# Fitting a nanobody to the helices of a DUF2188 protein

The target is a DUF2188 domain-containing protein from Bacteroidota, possibly one domain of a longer chain.

Target sequence: MPWYNGDYPPSYKNQPKEIRDKATEIANEVLRTTGNEGEAIATGLKQARIFFAKKKKEETRRKNSGG

Starting nanobody: EVQLVESGGGLVQAGDSLRLSCTASGRSVSDYSIAWFRQAPGKEREFVSVIAVRVGLTDYADSVRGRFSISADSAKNTVYLQMNSLKPEDTAVYYCAVYKRFIFDPDYTESDMAHWGQGTQVTVSS

A model of the two together, with the target as the first chain:
């Protein structure tokens, strides 16, 4: 079942809100296209972590080199 | 069935910019991951960039990171590759491709692609 209106997979309970929200967004789209809840939940969390790790790196590089 | 048409290739000088377009028909680009690959003469086709439009995820090959930018315009059903600071090493046929699945995995193999465009030539002279 998709997770709307602030809901999220129970396994995301202890994730920071920023990660949980993005992971839920991705999980909903994977669930809709595959019908596989386990895959959706795992992929959502993995990709959300990658997304914010890249964003943090880019912010650091911009500060250090932007001068 | 989805069909992909690349355009925007050409002959440019080193240091120039060029924007490639990949226009899809039959289906929305928002429902897929769309990638750019390129093949230089005598070399294997290699990954360049990928976008999953609906969730705002992108990635790039290390050789183009910081110089190329991938984006989408869902209203035009088109994915763009903005190529800045072009080098002779960027000379290749550029292909867009759609993944079999909605989301991409970081190994970026050709076997993950369902459909390919015909390609557009980019030539960068020194």
């Amino acid at each position: 079942m998709p997770w709307y209106n602030g809901d999220y997979p129970p396994s995301y309970k202890n994730q920071p809100k920023e990660i949980r929200d993005k992971a839920t967004e991705i999980a909903n789209e994977v669930l809709r296209t595959t019908g596989n809840e386990g895959e959706a939940i795992a992929t959502g969390l993995k990709q959300a972590r990658i997304f914010f790790a890249k964003k943090k790196k880019e912010e650091t590089r911009r500060k250090n080199s932007g001068g | 069935e989805v069909q992909l048409v690349e355009s925007g290739g050409g002959l440019v000088q080193a240091g120039d910019s060029l924007r490639l377009s990949c226009t899809a028909s039959g289906r929305s680009v928002s429902d897929y991951s769309i990638a750019w690959f390129r093949q230089a003469p005598g070399k294997e086709r290699e990954f360049v960039s990928v976008i999953a439009v609906r969730v705002g995820l992108t990635d790039y090959a290390d050789s183009v990171r910081g110089r190329f930018s991938i984006s989408a315009d869902s209203a035009k059903n088109t994915v763009y590759l903005q190529m800045n600071s072009l080098k002779p090493e960027d000379t290749a046929v550029y292909y867009c491709a759609v993944y079999k699945r909605f989301i991409f995995d970081p190994d970026y193999t050709e076997s993950d692609m369902a459909h390919w465009g015909q390609g557009t030539q980019v030539t960068v002279s020194s």

The starting design rests its CDR2 and CDR3 loops against a helical face of the target. In CDR2, V55 and L57 share target I26, while R54 and D59 form salt bridges with target E29 and K54. From CDR3, F102 lies against target E29 and T33, and F104 makes a backbone hydrogen bond with target Q47.

All structures and outcomes here come from computer prediction, with nothing measured at the bench. Numbering runs sequentially along each chain, without an antibody numbering scheme. Swaps are always in the nanobody, and each candidate is compared with the working design, the best so far.

## The loops around target I26 and E29

Problem: What does L57→V + I103→F do? L57 lies against target I26, Q47 and F51, while I103 only grazes target V30 and T43.

Solution: Predicted binding is reduced, and the complex cannot be placed reliably. Valine may be too short for leucine's contacts, or phenylalanine too bulky for its spot.

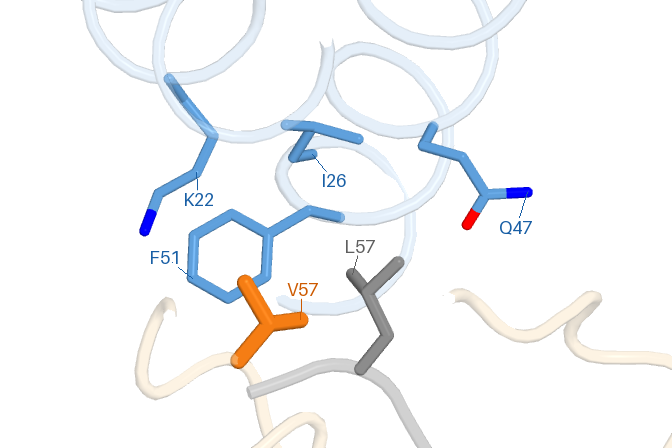
L57→V near target I26, Q47 and F51, with the old side chain gray, the new one orange and target residues blue. Only one of the repeated predictions is pictured each time, with dashes for its possible hydrogen bonds; a bond that most other predictions lack is treated as absent in the text.

Problem: How does S33→G + V55→L + F102→P fare? S33 has no lasting target contact. V55 touches target I26 and E29 and has a backbone hydrogen bond with K22, while F102 covers target E29 and T33.

Solution: This candidate is predicted to bind worse, with no dependable pose. Proline removes an aromatic surface and constrains the backbone, though the other swaps could also be responsible.

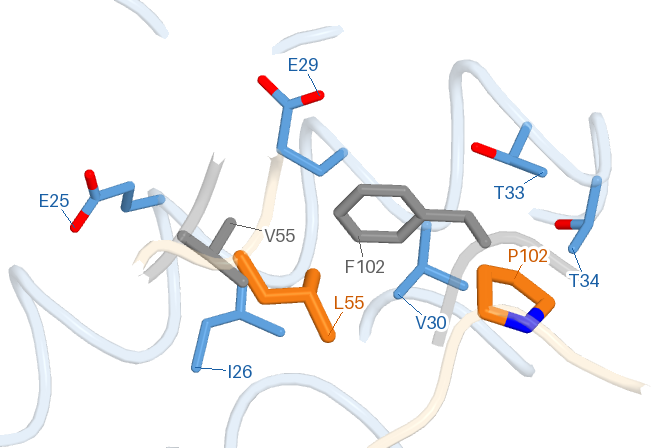
V55→L and F102→P beside target I26, E29 and T33.

Problem: What about V55→I alone, where valine meets target K22, I26 and E29?

Solution: The swap is predicted to diminish binding, and the pose becomes uncertain. Isoleucine keeps valine's branching and adds just one carbon, which suggests there is little spare room.

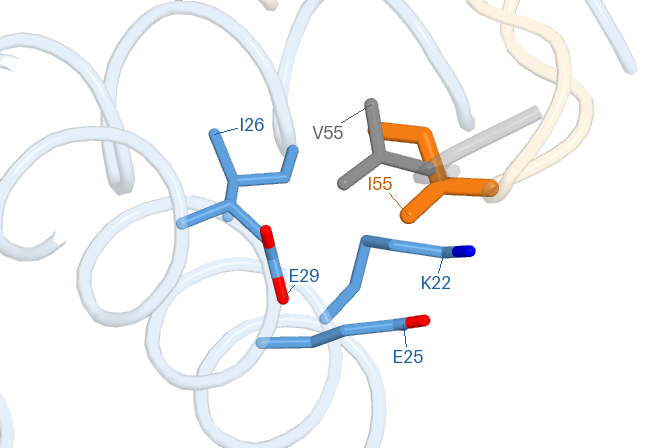
V55→I among target K22, E25, I26 and E29.

Problem: What follows from V55→L + R101→V + F102→M? V55 and F102 both touch target E29, and R101 brushes target E39.

Solution: Predicted binding drops, leaving no trustworthy model of the complex. Changing both neighbours of target E29 may spoil the fit, and a positive charge near E39 is lost too.

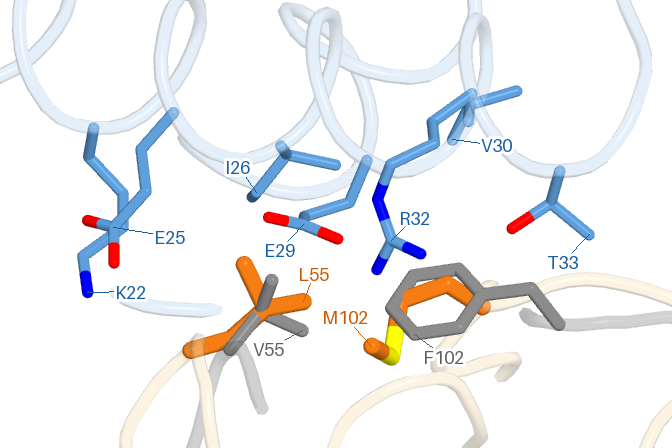
V55→L and F102→M around target I26, E29 and T33.

Problem: How does the interface take V55→A + L57→I, at the residues that share target I26?

Solution: Binding is predicted to be worse, and no clear pose emerges. Alanine may leave a gap against target I26, but its effect cannot be separated from isoleucine's.

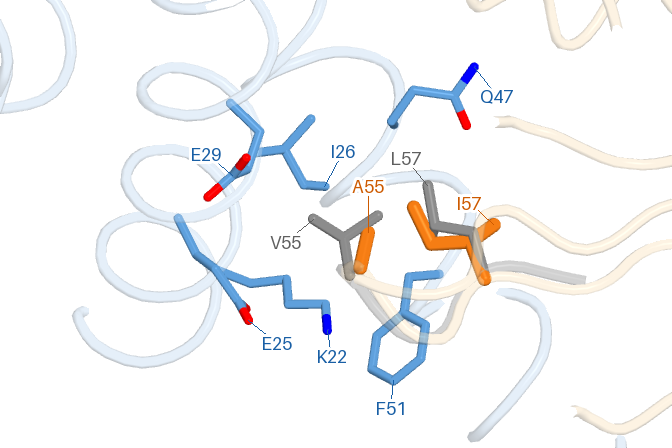
V55→A and L57→I laid onto the earlier design's pose, near target K22, I26 and F51.

Problem: What does V55→L do by itself, at the contact with target K22, I26 and E29?

Solution: Predicted binding is reduced, with the placement unresolved. Leucine is just as hydrophobic a choice, so shape probably matters here. This swap could account for the losses in the earlier candidates containing it.

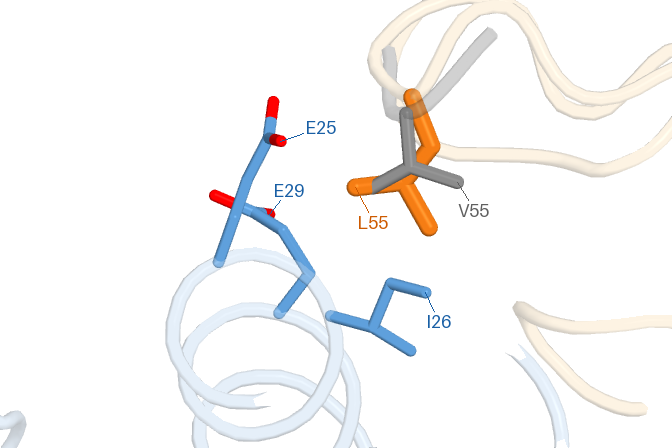
V55→L next to target E25, I26 and E29.

Problem: What comes of L57→Y + R101→K + F102→L? L57 contacts target I26, Q47 and F51, R101 skims target E39, and F102 meets target E29 and T33.

Solution: The combination is predicted to diminish binding and gives no reliable pose. Lysine preserves the charge, so crowding by tyrosine or loss of the phenylalanine ring seems more likely, though neither is isolated.

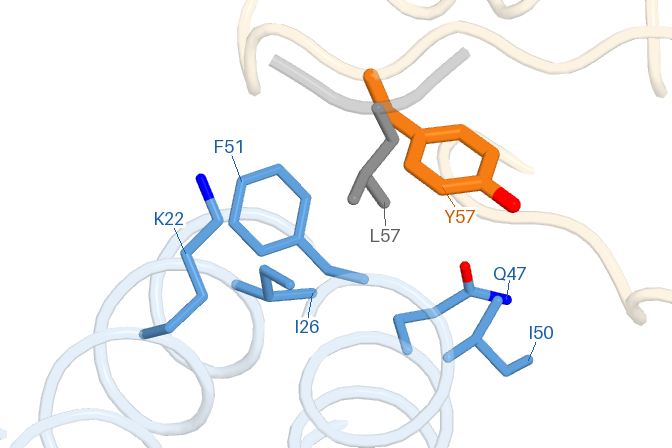
L57→Y facing target I26, Q47, I50 and F51.

Problem: How does L57→Q alone affect the contact with target I26, Q47 and F51?

Solution: The nanobody is predicted to bind worse, and its position is uncertain. Glutamine is close to leucine in size, but its polar amide probably suits target I26 and F51 poorly. The starting design remains the working design.

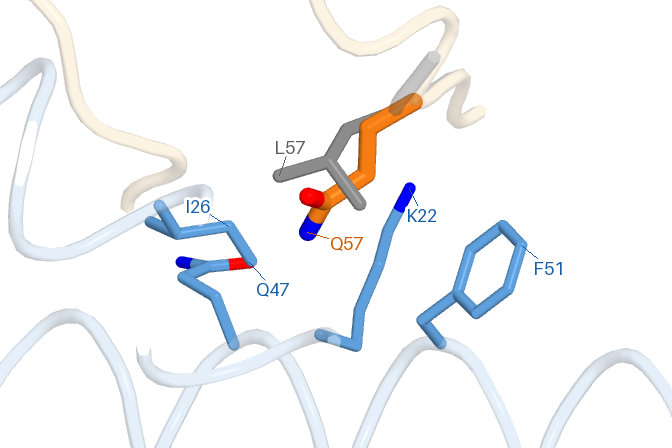
L57→Q laid onto the earlier design's pose, near target I26, Q47 and F51.

Problem: What happens with G56→D + L57→I + T58→W? G56 lightly touches target F51, L57 lies on target I26, Q47 and F51, and T58 has a backbone hydrogen bond with target K54.

Solution: Predicted binding is greatly improved, and this becomes the working design. The pose shifts. I57 now meets target K22, I26 and F51, W58 trades the hydrogen bond for contact with F51, and D56 only grazes K22 and F51. Better nonpolar cover of target F51 is a plausible cause, but the credit belongs to the swaps together.

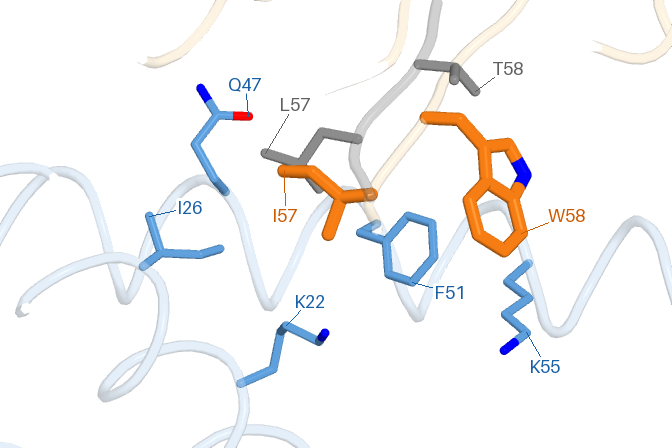
L57→I and T58→W around target K22, I26 and F51.

## The polar contacts at target E29 and Q47

Problem: What does R54→K + F104→Y change? Nanobody R54 forms a salt bridge with target E29 but sits near the like charge of target R32. F104 has the backbone hydrogen bond with target Q47.

Solution: The pair is predicted to boost binding, and both swaps are carried forward. Nanobody K54 keeps the salt bridge and the unfavorable neighbour, and Y104 keeps the hydrogen bond. Nanobody I103 and P106 gain contact with target Q47, so CDR3 may be better seated. Which swap drives this is unclear.

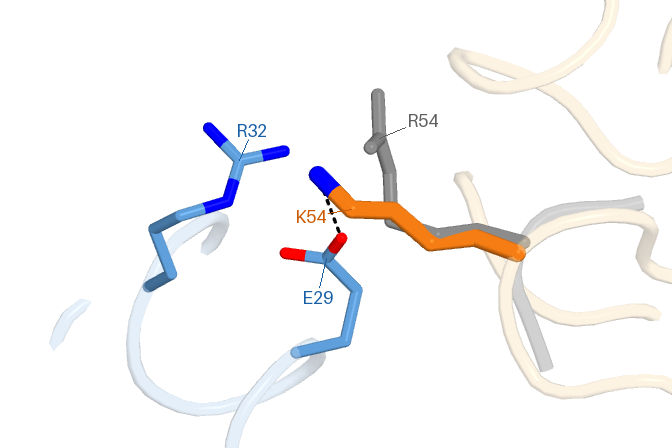
R54→K beside target E29 and R32.

Problem: How does Y104→R + Y108→F fare? Y104 is hydrogen-bonded to target Q47, while Y108 makes no consistent target contact.

Solution: Predicted binding is sharply reduced. Neither new residue holds on to the target. Nanobody P106 leaves target Q47, nanobody Y60 leaves target E58, and nanobody R65 moves away from the like charge of target R61. The aromatic ring at 104 may help position the backbone for its hydrogen bond.

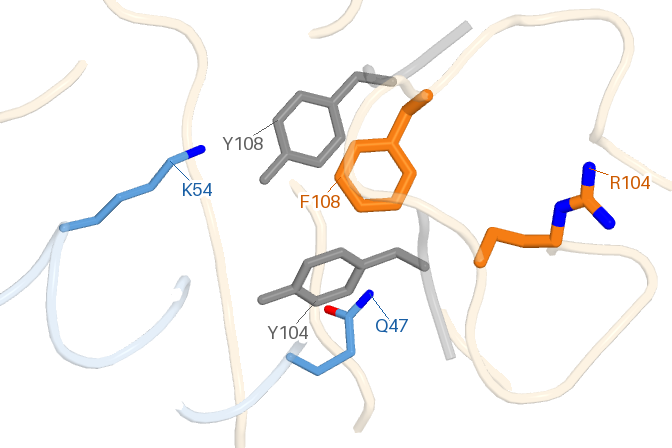
Y104→R and Y108→F, with target Q47 and K54.

Problem: What about D59→E + F102→L + Y104→R? D59 touches target K54 and forms a salt bridge with it, F102 rests on target E29, and Y104 bonds to target Q47.

Solution: This candidate is predicted to bind much worse. In a shifted pose, E59 keeps the salt bridge, L102 touches target E29 and V30, and R104 pairs with target E39. Nanobody D31 and W58 gain backbone hydrogen bonds with target R32 and K54, while I57 loses target K22 and Y60 loses target E58. The new bonds apparently fail to repay the disruption, and again arginine at 104 comes without the Q47 bond.

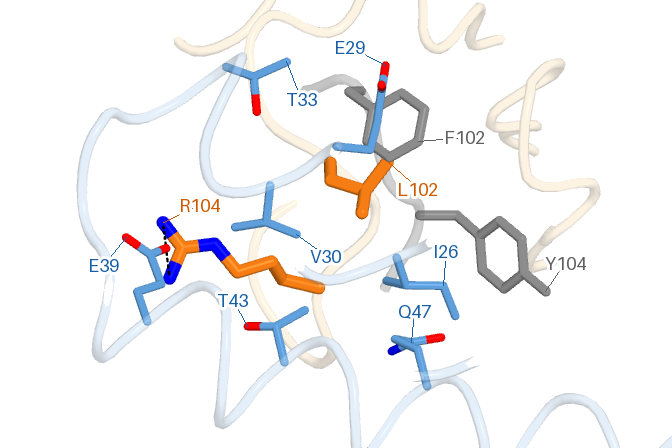
F102→L and Y104→R, with target E29, V30, E39 and Q47.

## CDR2 and the surface from target K22 to K54

Problem: What is the effect of I57→E, where isoleucine nestles against target K22, I26 and F51?

Solution: Predicted binding falls steeply, with no credible pose. Glutamate might have paired with target K22, but burying a charge against I26 and F51 probably costs more. Glutamine's result points the same way.

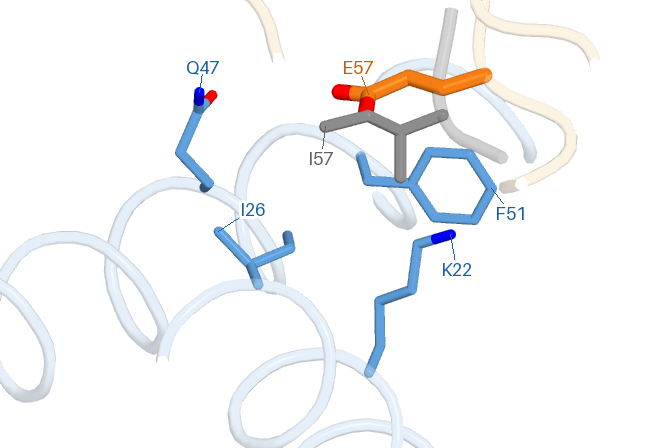
I57→E near target K22, I26 and F51.

Problem: What does K54→L + D59→G do? These nanobody residues form salt bridges with target E29 and target K54, respectively.

Solution: The swaps are predicted to diminish binding greatly, and the complex is poorly defined. Neither replacement can form a salt bridge. Losing those charge pairs likely outweighs any relief near target R32, although their separate value is unknown.

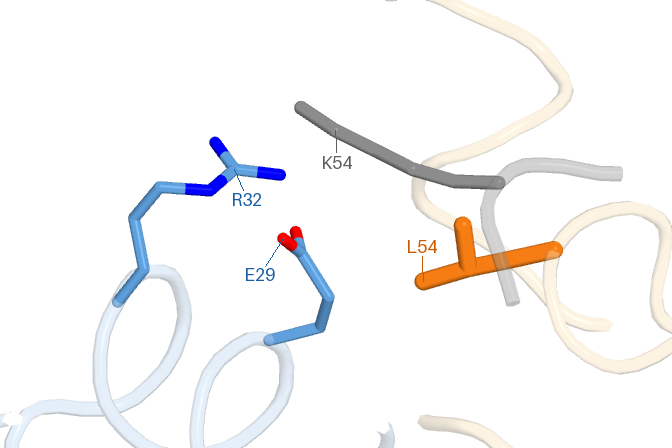
Nanobody K54→L beside target E29 and R32.

Problem: How does V55→L + I57→L + W58→T turn out? V55 now touches target E25 and I26 and keeps its bond with K22. I57 meets target K22, I26 and F51, and W58 lies along target F51 and K55.

Solution: Predicted binding is far lower, without a settled pose. The candidate undoes much of the earlier CDR2 change and adds a leucine at 55 that was unfavorable alone. Both may contribute.

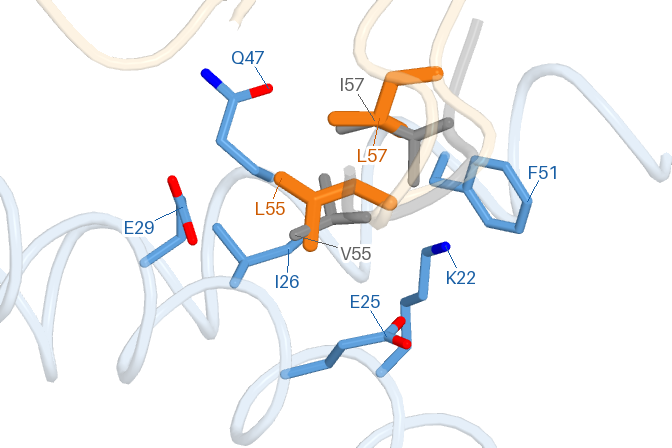
V55→L and I57→L around target K22, E25, I26 and F51.

Problem: What follows from V55→N + P106→N? V55 contacts target K22, E25 and I26, while P106 in CDR3 rests against target Q47 and I50.

Solution: The design is predicted to bind far worse and cannot be placed with confidence. Polar amides replace nonpolar contacts on both loops, and losing proline may also loosen CDR3.

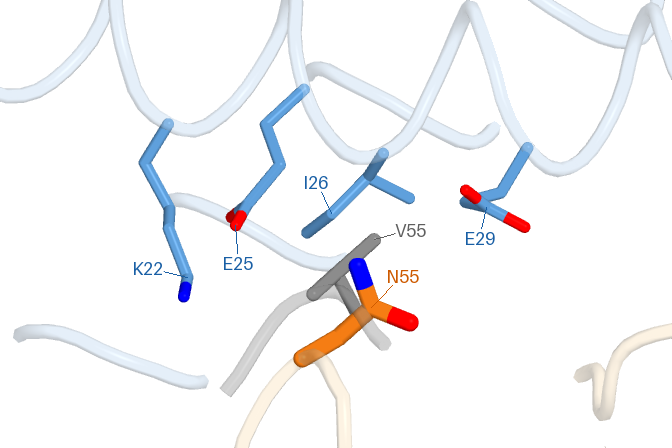
V55→N among target K22, E25, I26 and E29.

Problem: What comes of K54→R + V55→L + W58→T? Nanobody K54 pairs with target E29, V55 meets target K22, E25 and I26, and W58 covers target F51 and K55.

Solution: Predicted binding is strongly reduced, and the pose is unreliable. Arginine formed the salt bridge in the starting design, so suspicion falls more on leucine at 55 and the missing tryptophan.

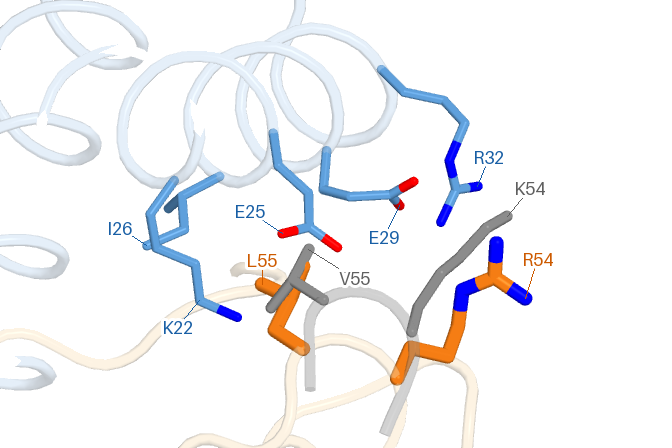
Nanobody V55→L and K54→R near target I26, E29 and R32.

## CDR3 beside target Q47

Problem: What does Y104→W do to the position that holds the backbone hydrogen bond with target Q47?

Solution: Predicted binding is improved, and the swap joins the working design. W104 keeps the hydrogen bond, as phenylalanine and tyrosine did. Nanobody Y60 loses target E58 and P106 loses target Q47, so the contacts do not explain the gain.

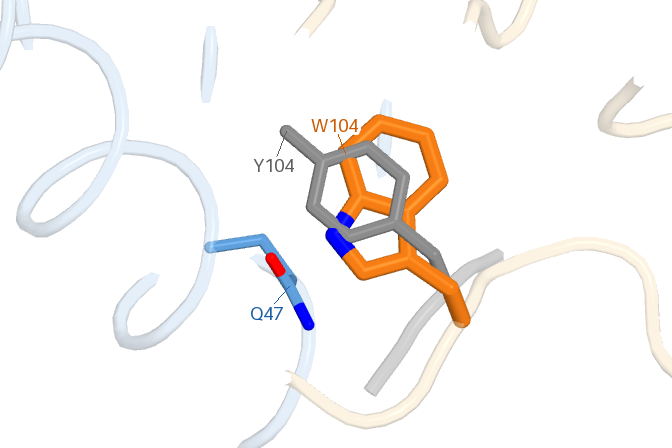
Y104→W next to target Q47.

## The whole interface

That candidate is the best overall. It differs from the start by R54→K + G56→D + L57→I + T58→W + F104→W, has a confidently modelled interface, and is predicted to bind far better.

Final nanobody: EVQLVESGGGLVQAGDSLRLSCTASGRSVSDYSIAWFRQAPGKEREFVSVIAVKVDIWDYADSVRGRFSISADSAKNTVYLQMNSLKPEDTAVYYCAVYKRFIWDPDYTESDMAHWGQGTQVTVSS

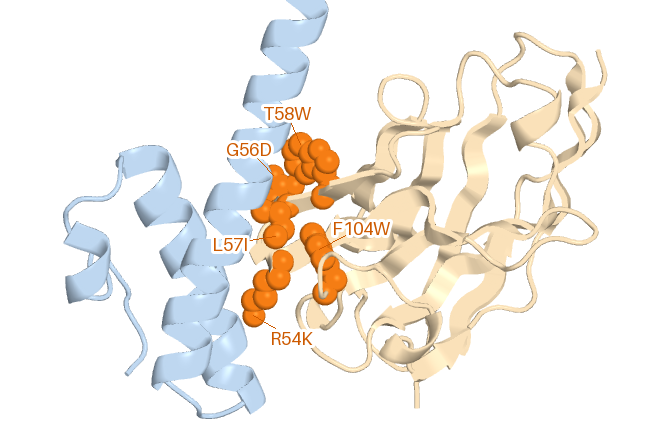
The final complex, with the target pale blue, the nanobody pale orange and side chains that differ from the start as orange spheres.

## What this target wants

The predictions favor a closely fitted, nonpolar CDR2 over target I26 and F51. Valine suits nanobody position 55, where even isoleucine or leucine alone lowers predicted binding. Position 57 favors a branched hydrophobic side chain, best seen as isoleucine alongside D56 and W58, with the tryptophan against target F51.

Around that patch, the predictions favor complementary charges: a positive residue at nanobody 54 for target E29, and an acidic one at 59 for target K54. In the final model, framework R65 also forms a salt bridge with target E58.

In CDR3, the favored arrangement has F102 against target E29, I103 against target Q47, and an aromatic residue at 104 keeping the backbone hydrogen bond with Q47. Tryptophan does best there.

The predictions argue against resizing V55 or putting polar or charged groups at 57. On the evidence of combined swaps, they also disfavor arginine at 104, replacing F102, and removing the charges at nanobody 54 and 59 together.